# Mutations in a minibinder against a nuclear transport factor 2 family protein

The starting design is a 94-residue minibinder that rests helices 1 and 3 against a nuclear transport factor 2 family protein from Streptomyces shenzhenensis.

Target sequence: MSAKTPDQTIELCERWLELYNSDIHRMIDEFYPDDFVLAVMGVAEITDKGYFHKFEDAFLAASPERKARAVRITAAGDDATLELVLYGTTVDGTKWEVPLSELLTFEDGLIVRDVIYLDPAKLPVFPAPKM

Starting design: MSEEEKEQAKLRRQLRILSKSAKILYKAGQEVIEDEKERKAMLKRLEKVREKIEKALKKPKFDLKKDKKLAKEAAELIEKERKKLMEEYDKKLQ

Predicted complex (target, then binder):
């Protein structure tokens, strides 16, 4: 199959983001193959969809109205870079906002590699990073 | 907006957030907590707290003393149950 155009890759990212915001479990099932790598640099590596689902349940339980908005999406072939802002309110009423960079690699419309760069100290629900 | 109206709106938003969180934990707990006794107890606590929250949310105006106490107690329960959920799943990965 031919590599996707940048516009096609950006469209995939926009659909991914929409599901991220509306139905995280459907997003995982529709966009991630059984064999994927997701890395939150300095925090966690996820290669199991069952764990991914549970991790997201725990995050949303701490901040059920969590959302991501895109500042910029750029693409080159099957690779995309997304500049995002995650934001929400924790169950104790604390508002939070974290900018991040996310690098997605698509293969046949599925995310085989997902790398996230952010400051983990600003996330209210992530474990403290190992030093 | 008056100070009381601001407190009413803030509490309503917090209670809605707490209700959503309890629902998420209920569904996840059904799948993750293997011990039947622990699972049933967790689910019952979450069901009861969500029921209280939903009852409070039906009121057009909150009793700020009582309903803020409910929100605090619910938040504490939710954090305890969220940690339990992750501990249980981490055990399965080992």
């Amino acid at each position: 199959m031919s590599a996707k155009t940048p516009d096609q890759t950006i469209e995939l990212c926009e659909r991914w983001l929409e599901l991220y915001n509306s139905d995280i479990h459907r997003m995982i099932d529709e966009f991630y193959p059984d064999d994927f790598v997701l890395a939150v640099m300095g925090v966690a590596e996820i290669t199991d969809k069952g764990y991914f689902h549970k991790f997201e349940d725990a995050f949303l339980a701490a901040s059920p109205e969590r959302k991501a908005r895109a500042v910029r999406i750029t693409a080159a072939g099957d690779d995309a870079t997304l500049e995002l802002v995650l934001y929400g309110t924790t169950v104790d009423g604390t508002k939070w906002e974290v900018p991040l960079s996310e690098l997605l690699t698509f293969e046949d419309g599925l995310i085989v590699r997902d790398v996230i760069y952010l400051d983990p100290a600003k996330l209210p629900v992530f474990p403290a990073p190992k030093m | 907006m008056s100070e009381e109206e601001k407190e009413q709106a803030k509490l309503r938003r917090q209670l809605r957030i707490l209700s959503k969180s309890a629902k998420i934990l209920y569904k996840a707990g059904q799948e993750v907590i293997e011990d039947e006794k622990e699972r049933k107890a967790m689910l019952k606590r979450l069901e009861k707290v969500r029921e209280k929250i939903e009852k409070a949310l039906k009121k057009p105006k909150f009793d700020l003393k009582k309903d803020k106490k409910l929100a605090k107690e619910a938040a504490e329960l939710i954090e305890k149950e969220r940690k339990k959920l992750m501990e249980e799943y981490d055990k399965k990965l080992q």

Binder helix 1 follows the target's helical surface from K54 to A61 and reaches the loops bearing P64, E65 and V91. Helix 3 runs from target V91 past A58 to Y51. All structures and binding outcomes described here are computational predictions, not measurements. Each variant is made from and compared with the current lead, initially the starting design.

## I24F + R82F

Binder I24 lies against target D57, L60 and A61, and binder R82 against target A58, A61 and A62. With phenylalanine at both positions, the variant ranks far worse. It cannot be placed reliably on the target, so contacts offer no explanation.

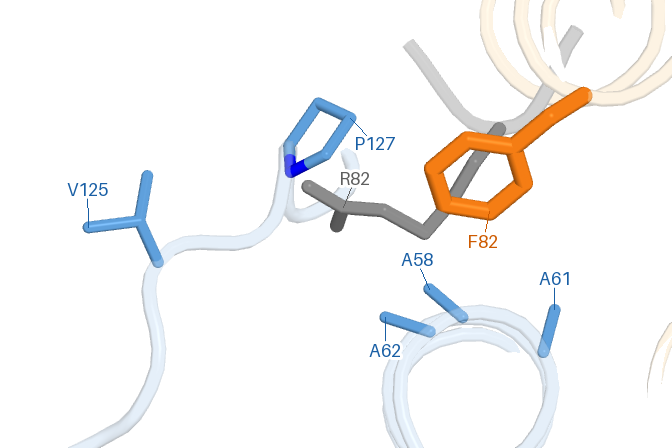
R82F beside target A58, A61 and A62, with the old side chain gray, the new one orange and target residues blue. In every panel, a dashed line is a polar contact in that particular model; the text goes by what most predictions agree on, which may be fewer bonds.

## Q14R

Arginine replaces binder Q14, which hydrogen-bonds to the backbone of target V91. Predicted affinity is lower. The arginine keeps that bond and adds another to the backbone of target D92, so the contacts do not explain the decline.

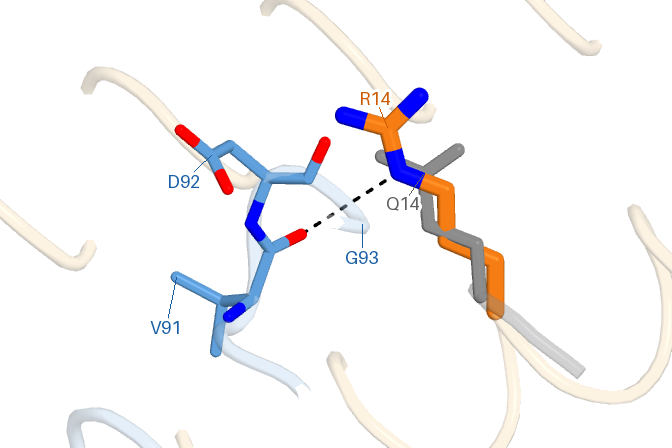
Q14R near target V91, D92 and G93.

## R13K + R82F

Binder R13 forms a salt bridge with target E65 and a hydrogen bond with target T89, while binder R82 covers the target's alanine patch (A58, A61, A62). Replacing both arginines is predicted to impair binding severely. No dependable pose emerges. R82F is a suspect, being shared with the first variant, but is not isolated.

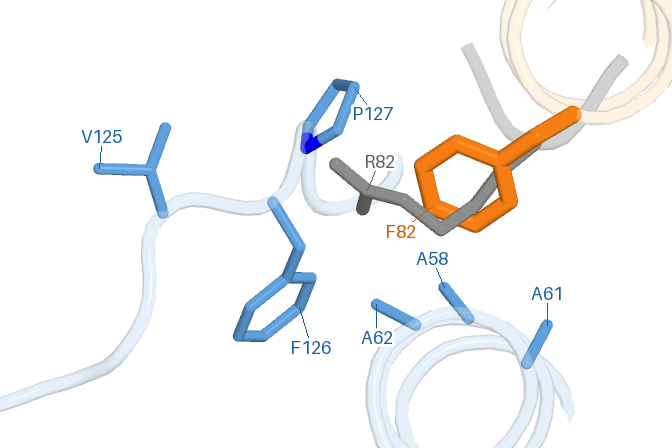
R82F with target A58, A61, A62 and V125 to P127.

## I17K + R82M

Binder I17 sits among target P64, E65, T89 and V91, and binder R82 lies on the alanine patch. By the model, this variant is far less likely to bind. Its placement is uncertain; partly burying a lysine charge may be costly, as may losing the arginine.

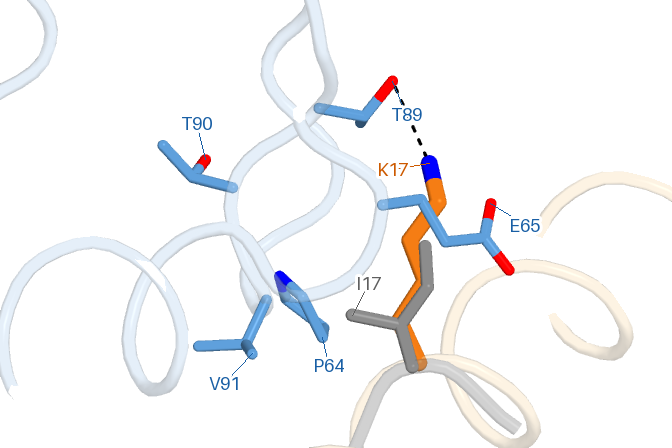
I17K among target P64, E65 and T89 to V91.

## L18Y + K20R

Binder L18 touches target V91, while binder K20 meets target P64 and pairs with target E65. The double mutant is predicted to bind much worse. Although arginine preserves the charge, no clear binding mode is found, leaving the cause open.

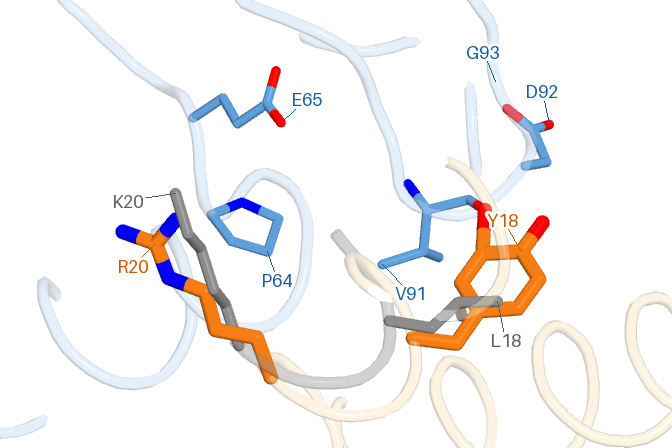
L18Y + K20R near target P64, E65, V91 and D92.

## L93F

Near the end of helix 3, binder L93 contacts target Y51. Phenylalanine leaves predicted affinity about the same. The ring also reaches target D48 and G50, but contacts with target D57, E65 and V91 lapse elsewhere, perhaps cancelling the gain. Leucine is retained.

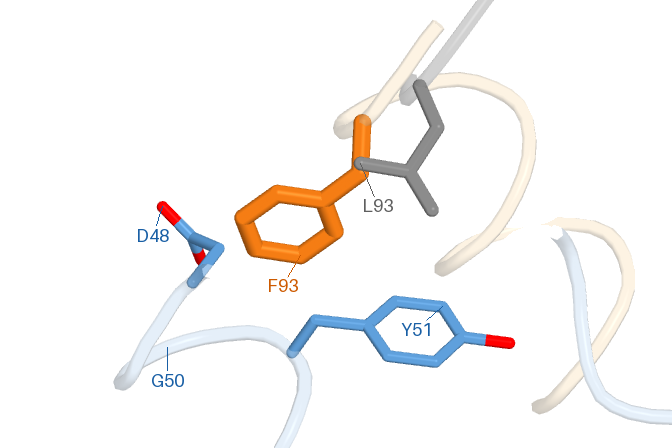
L93F beside target D48, G50 and Y51.

## E31L

Leucine replaces binder E31, the salt-bridge partner of target K54. The variant ranks worse. The leucine finds no steady contact with the target, suggesting that the charge pair is useful.

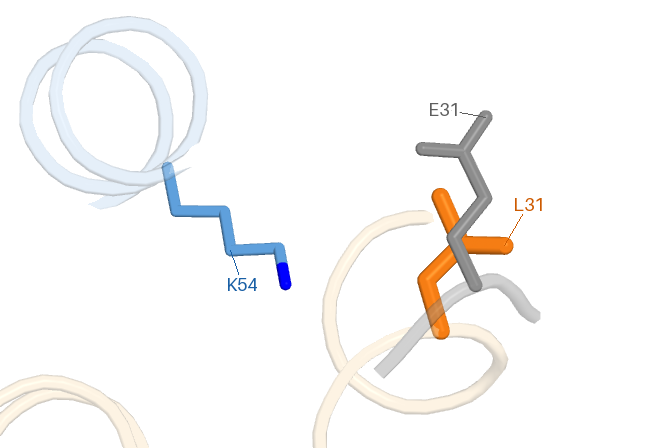
E31L and target K54.

## K20Y + V32E

Binder K20 engages target P64 and E65, and binder V32 leans on target K54. Predicted affinity is far lower with these mutations. The complex has no trustworthy geometry, though tyrosine necessarily forfeits the salt bridge to target E65, which may contribute.

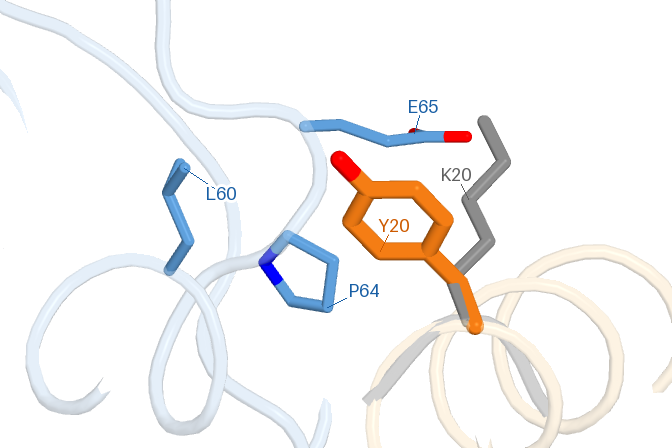
K20Y near target L60, P64 and E65, with the variant superposed on the earlier design's pose.

## A28M + D90E

Binder A28 contacts target D57, whereas binder D90 only grazes target Y51. Lengthening both side chains is predicted to improve binding, and this variant becomes the current lead. The methionine stays against target D57, and the glutamate rests on and hydrogen-bonds to target Y51, although binder Y89 loses its bond to target D48. Greater reach at either position could explain the gain.

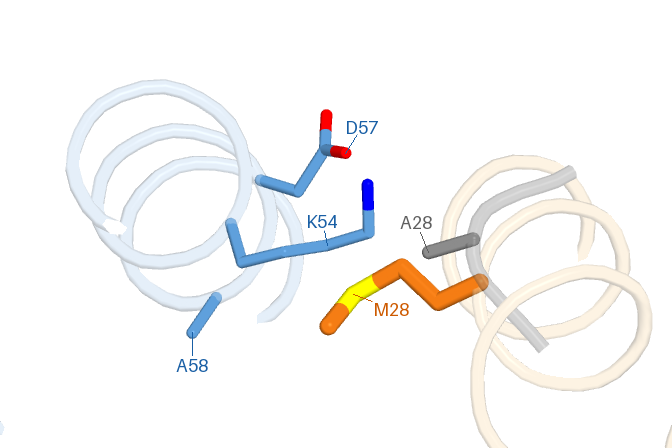
A28M beside target K54, D57 and A58.

## I17L

Binder I17, nestled against target P64, E65, T89 and V91, changes to its isomer leucine. The variant ranks better and is carried forward. Leucine keeps these neighbours except target V91. Moving the branch point away from the backbone may suit the helix or ease the local fit.

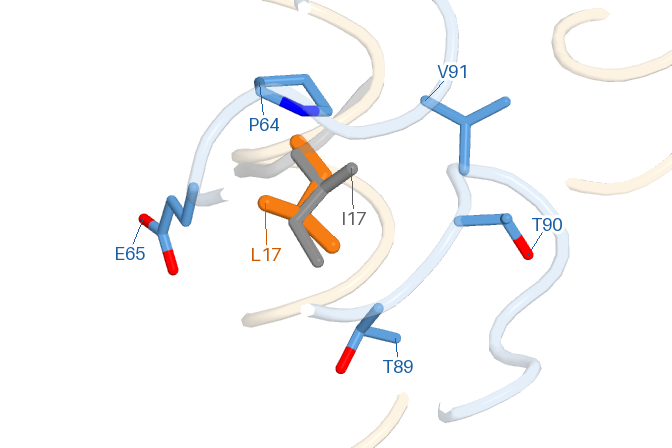
I17L among target P64, E65 and T89 to V91.

## Y89L + E90I

In the current lead, binder Y89 lies across target G50, Y51 and K54 and hydrogen-bonds to the G50 backbone; binder E90 bonds to target Y51. With aliphatic replacements, predicted affinity is lower. The leucine meets target Y51 and K54 but leaves G50, and the isoleucine scarcely reaches Y51. Poorer coverage of this patch is a plausible cause.

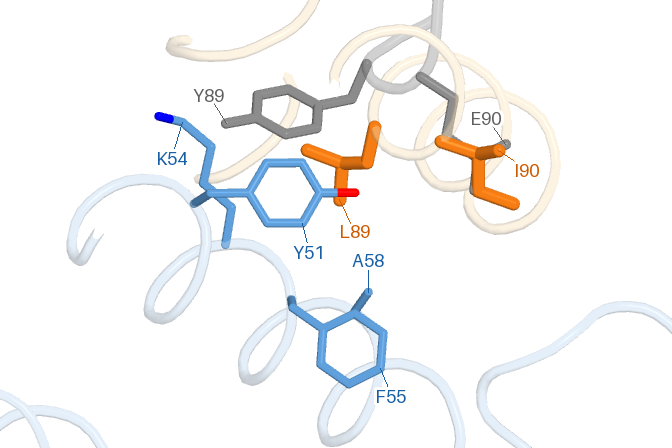
Y89L + E90I near target Y51, K54, F55 and A58, with the old binder superposed on the new pose.

## L18R + R82Y

Binder L18 adjoins target V91, and binder R82 spans the alanine patch. This pair of mutations ranks far worse. The new arginine and tyrosine hydrogen-bond to the backbones of target V91 and A58, respectively, but the binder shifts and its Q14, S21 and M86 lose contacts. The new bonds apparently fail to offset that displacement.

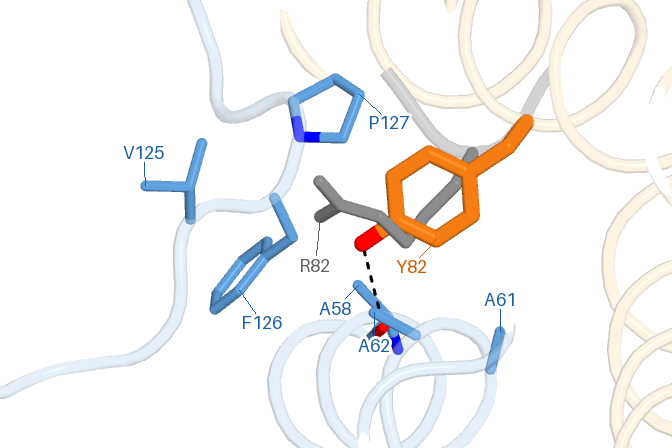
R82Y with target A58, A61, A62 and V125 to P127.

## L25V + M28Q

Binder L25 rests on target A61, and binder M28 on target K54 and D57. The model makes this variant much less likely to bind. Valine hardly reaches target A61, and glutamine retains only target D57. Thinner nonpolar packing along helix 1 may be responsible.

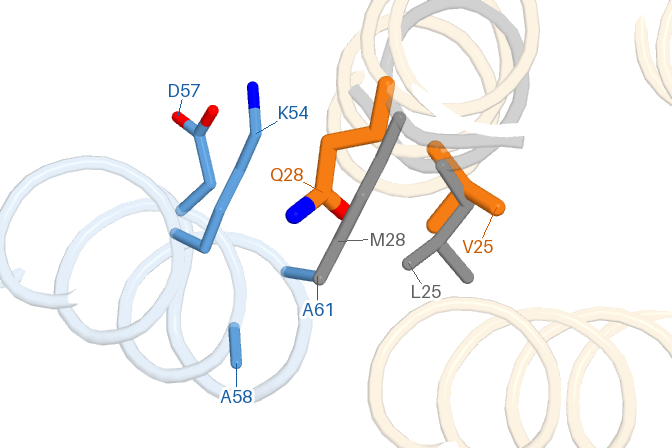
L25V + M28Q facing target K54, D57, A58 and A61.

## Y89L

Binder Y89, which covers target G50, Y51 and K54, now changes alone. Leucine is predicted to impair binding. It touches only target K54, while binder E31 loses its salt bridge and binder M86 parts from target Y51. The tyrosine thus appears to matter even with binder E90 intact, perhaps by steadying neighbouring contacts.

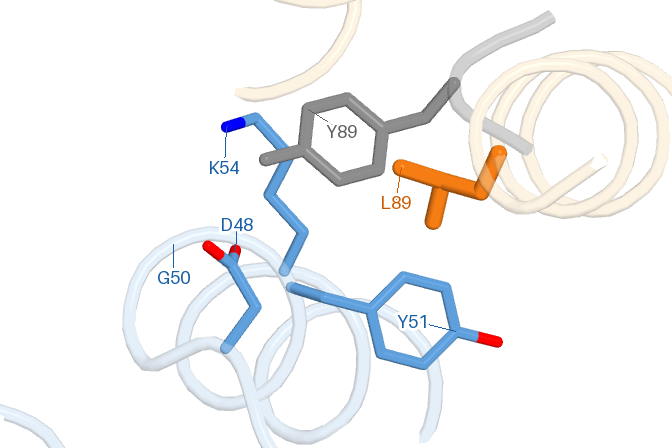
Y89L beside target D48, G50, Y51 and K54.

## L17R + R82M

Binder L17 fits against target P64, E65 and T89, with binder R82 on the alanine patch. Predicted affinity is much lower after both change. The new arginine pairs with target E65 and the methionine reaches target P127, but the pose moves and binder R13 loses its bonds to target E65 and T89. Competition between the arginines may contribute.

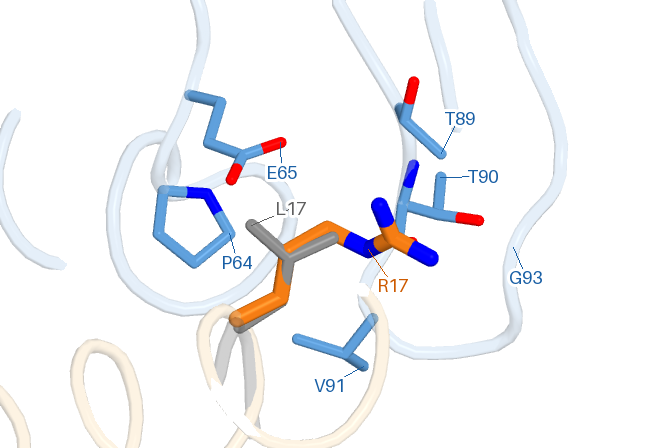
L17R among target P64, E65, T89 and T90.

## L18S + V32I

Binder L18 contacts target V91, and binder V32 contacts target K54. The variant is predicted to bind better and becomes the current lead. Serine merely brushes target V91, and isoleucine stays on target K54. Binder M28, A75 and I78 gain contacts with target A58, D92 and V91, respectively, suggesting closer seating that either mutation could allow.

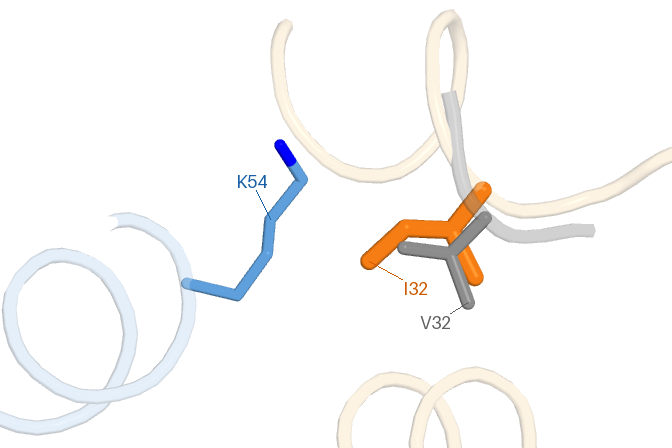
V32I and target K54.

## I78E + Y89H

Binder I78 sits against target V91, and binder Y89 against target G50, Y51 and K54. Together, these mutations rank worse. Glutamate makes little contact with target V91, and histidine misses target G50. Both a charge beside valine and a smaller ring could weaken packing.

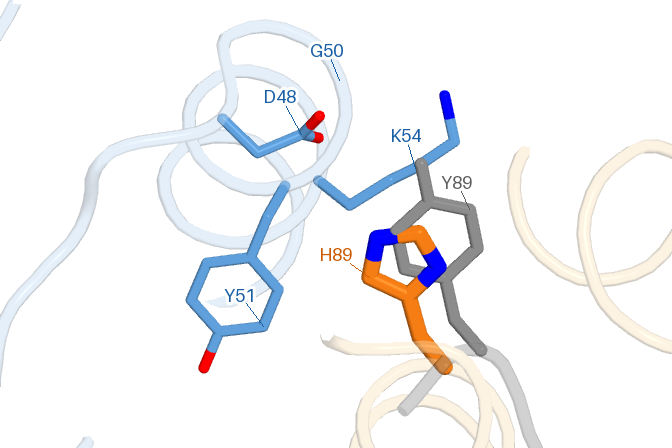
Y89H near target D48, G50, Y51 and K54.

## I32E

Glutamate replaces binder I32, which lies along target K54. By the model, the variant is less likely to bind. The glutamate keeps the contact and adds a salt bridge, which may not repay its desolvation when binder E31 already pairs with that lysine.

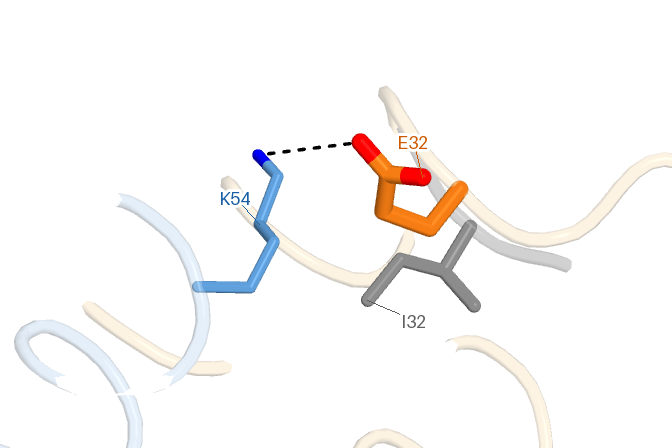
I32E beside target K54.

## I24F + E31L

Binder I24 contacts target D57, L60 and A61, and binder E31 pairs with target K54. The variant is predicted to bind far worse. No reliable pose is obtained. E31L alone costs less in the starting design, hinting that phenylalanine is too bulky at position 24.

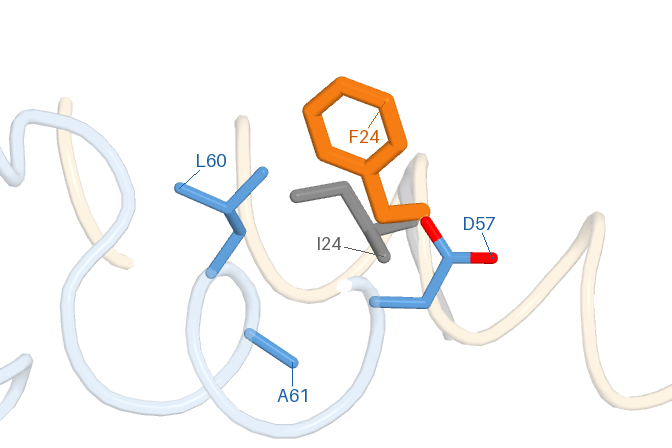
I24F near target D57, L60 and A61, with the variant superposed on the earlier design's pose.

## I17L + L18S + A28M + V32I + D90E

The best design overall carries these five mutations. It ranks far better than the starting design, and its interface is predicted with confidence.

Final design: MSEEEKEQAKLRRQLRLSSKSAKILYKMGQEIIEDEKERKAMLKRLEKVREKIEKALKKPKFDLKKDKKLAKEAAELIEKERKKLMEEYEKKLQ

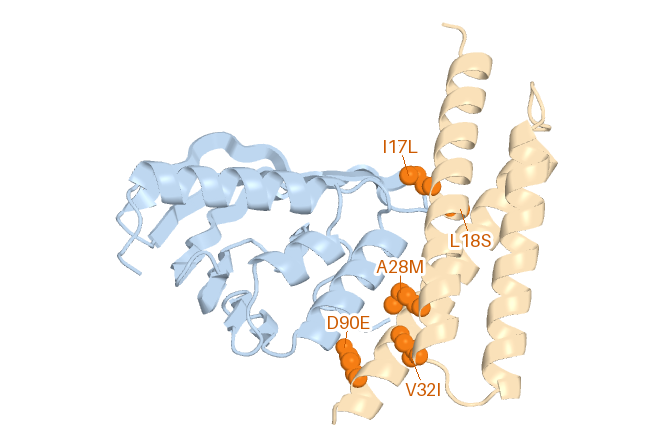
The whole final complex, with the target pale blue, the binder pale orange and side chains that differ from the start as orange spheres.

On binder helix 1, the predictions favor aliphatic side chains flanked by charge pairs. Binder L17, I24, L25, M28 and I32 follow the target surface from P64 to K54. At one end, binder R13 and K20 pair with target E65; at the other, binder E31 pairs with target K54. Binder Q14 and S21 hydrogen-bond to the target backbone, and a small serine suffices at position 18.

On helix 3, they favor nonpolar I78 against target V91, arginine at position 82 over the alanine patch, and binder M86, Y89, E90 and L93 around target Y51, with tyrosine preferred to leucine at 89.

The predictions argue against removing binder E31's charge or introducing arginine at 14 or glutamate at 32. They also disfavor replacing binder R82, a positive charge at 17 and phenylalanine at 24, though that evidence comes only from paired mutations. An added hydrogen bond or salt bridge does not by itself raise predicted affinity against this target.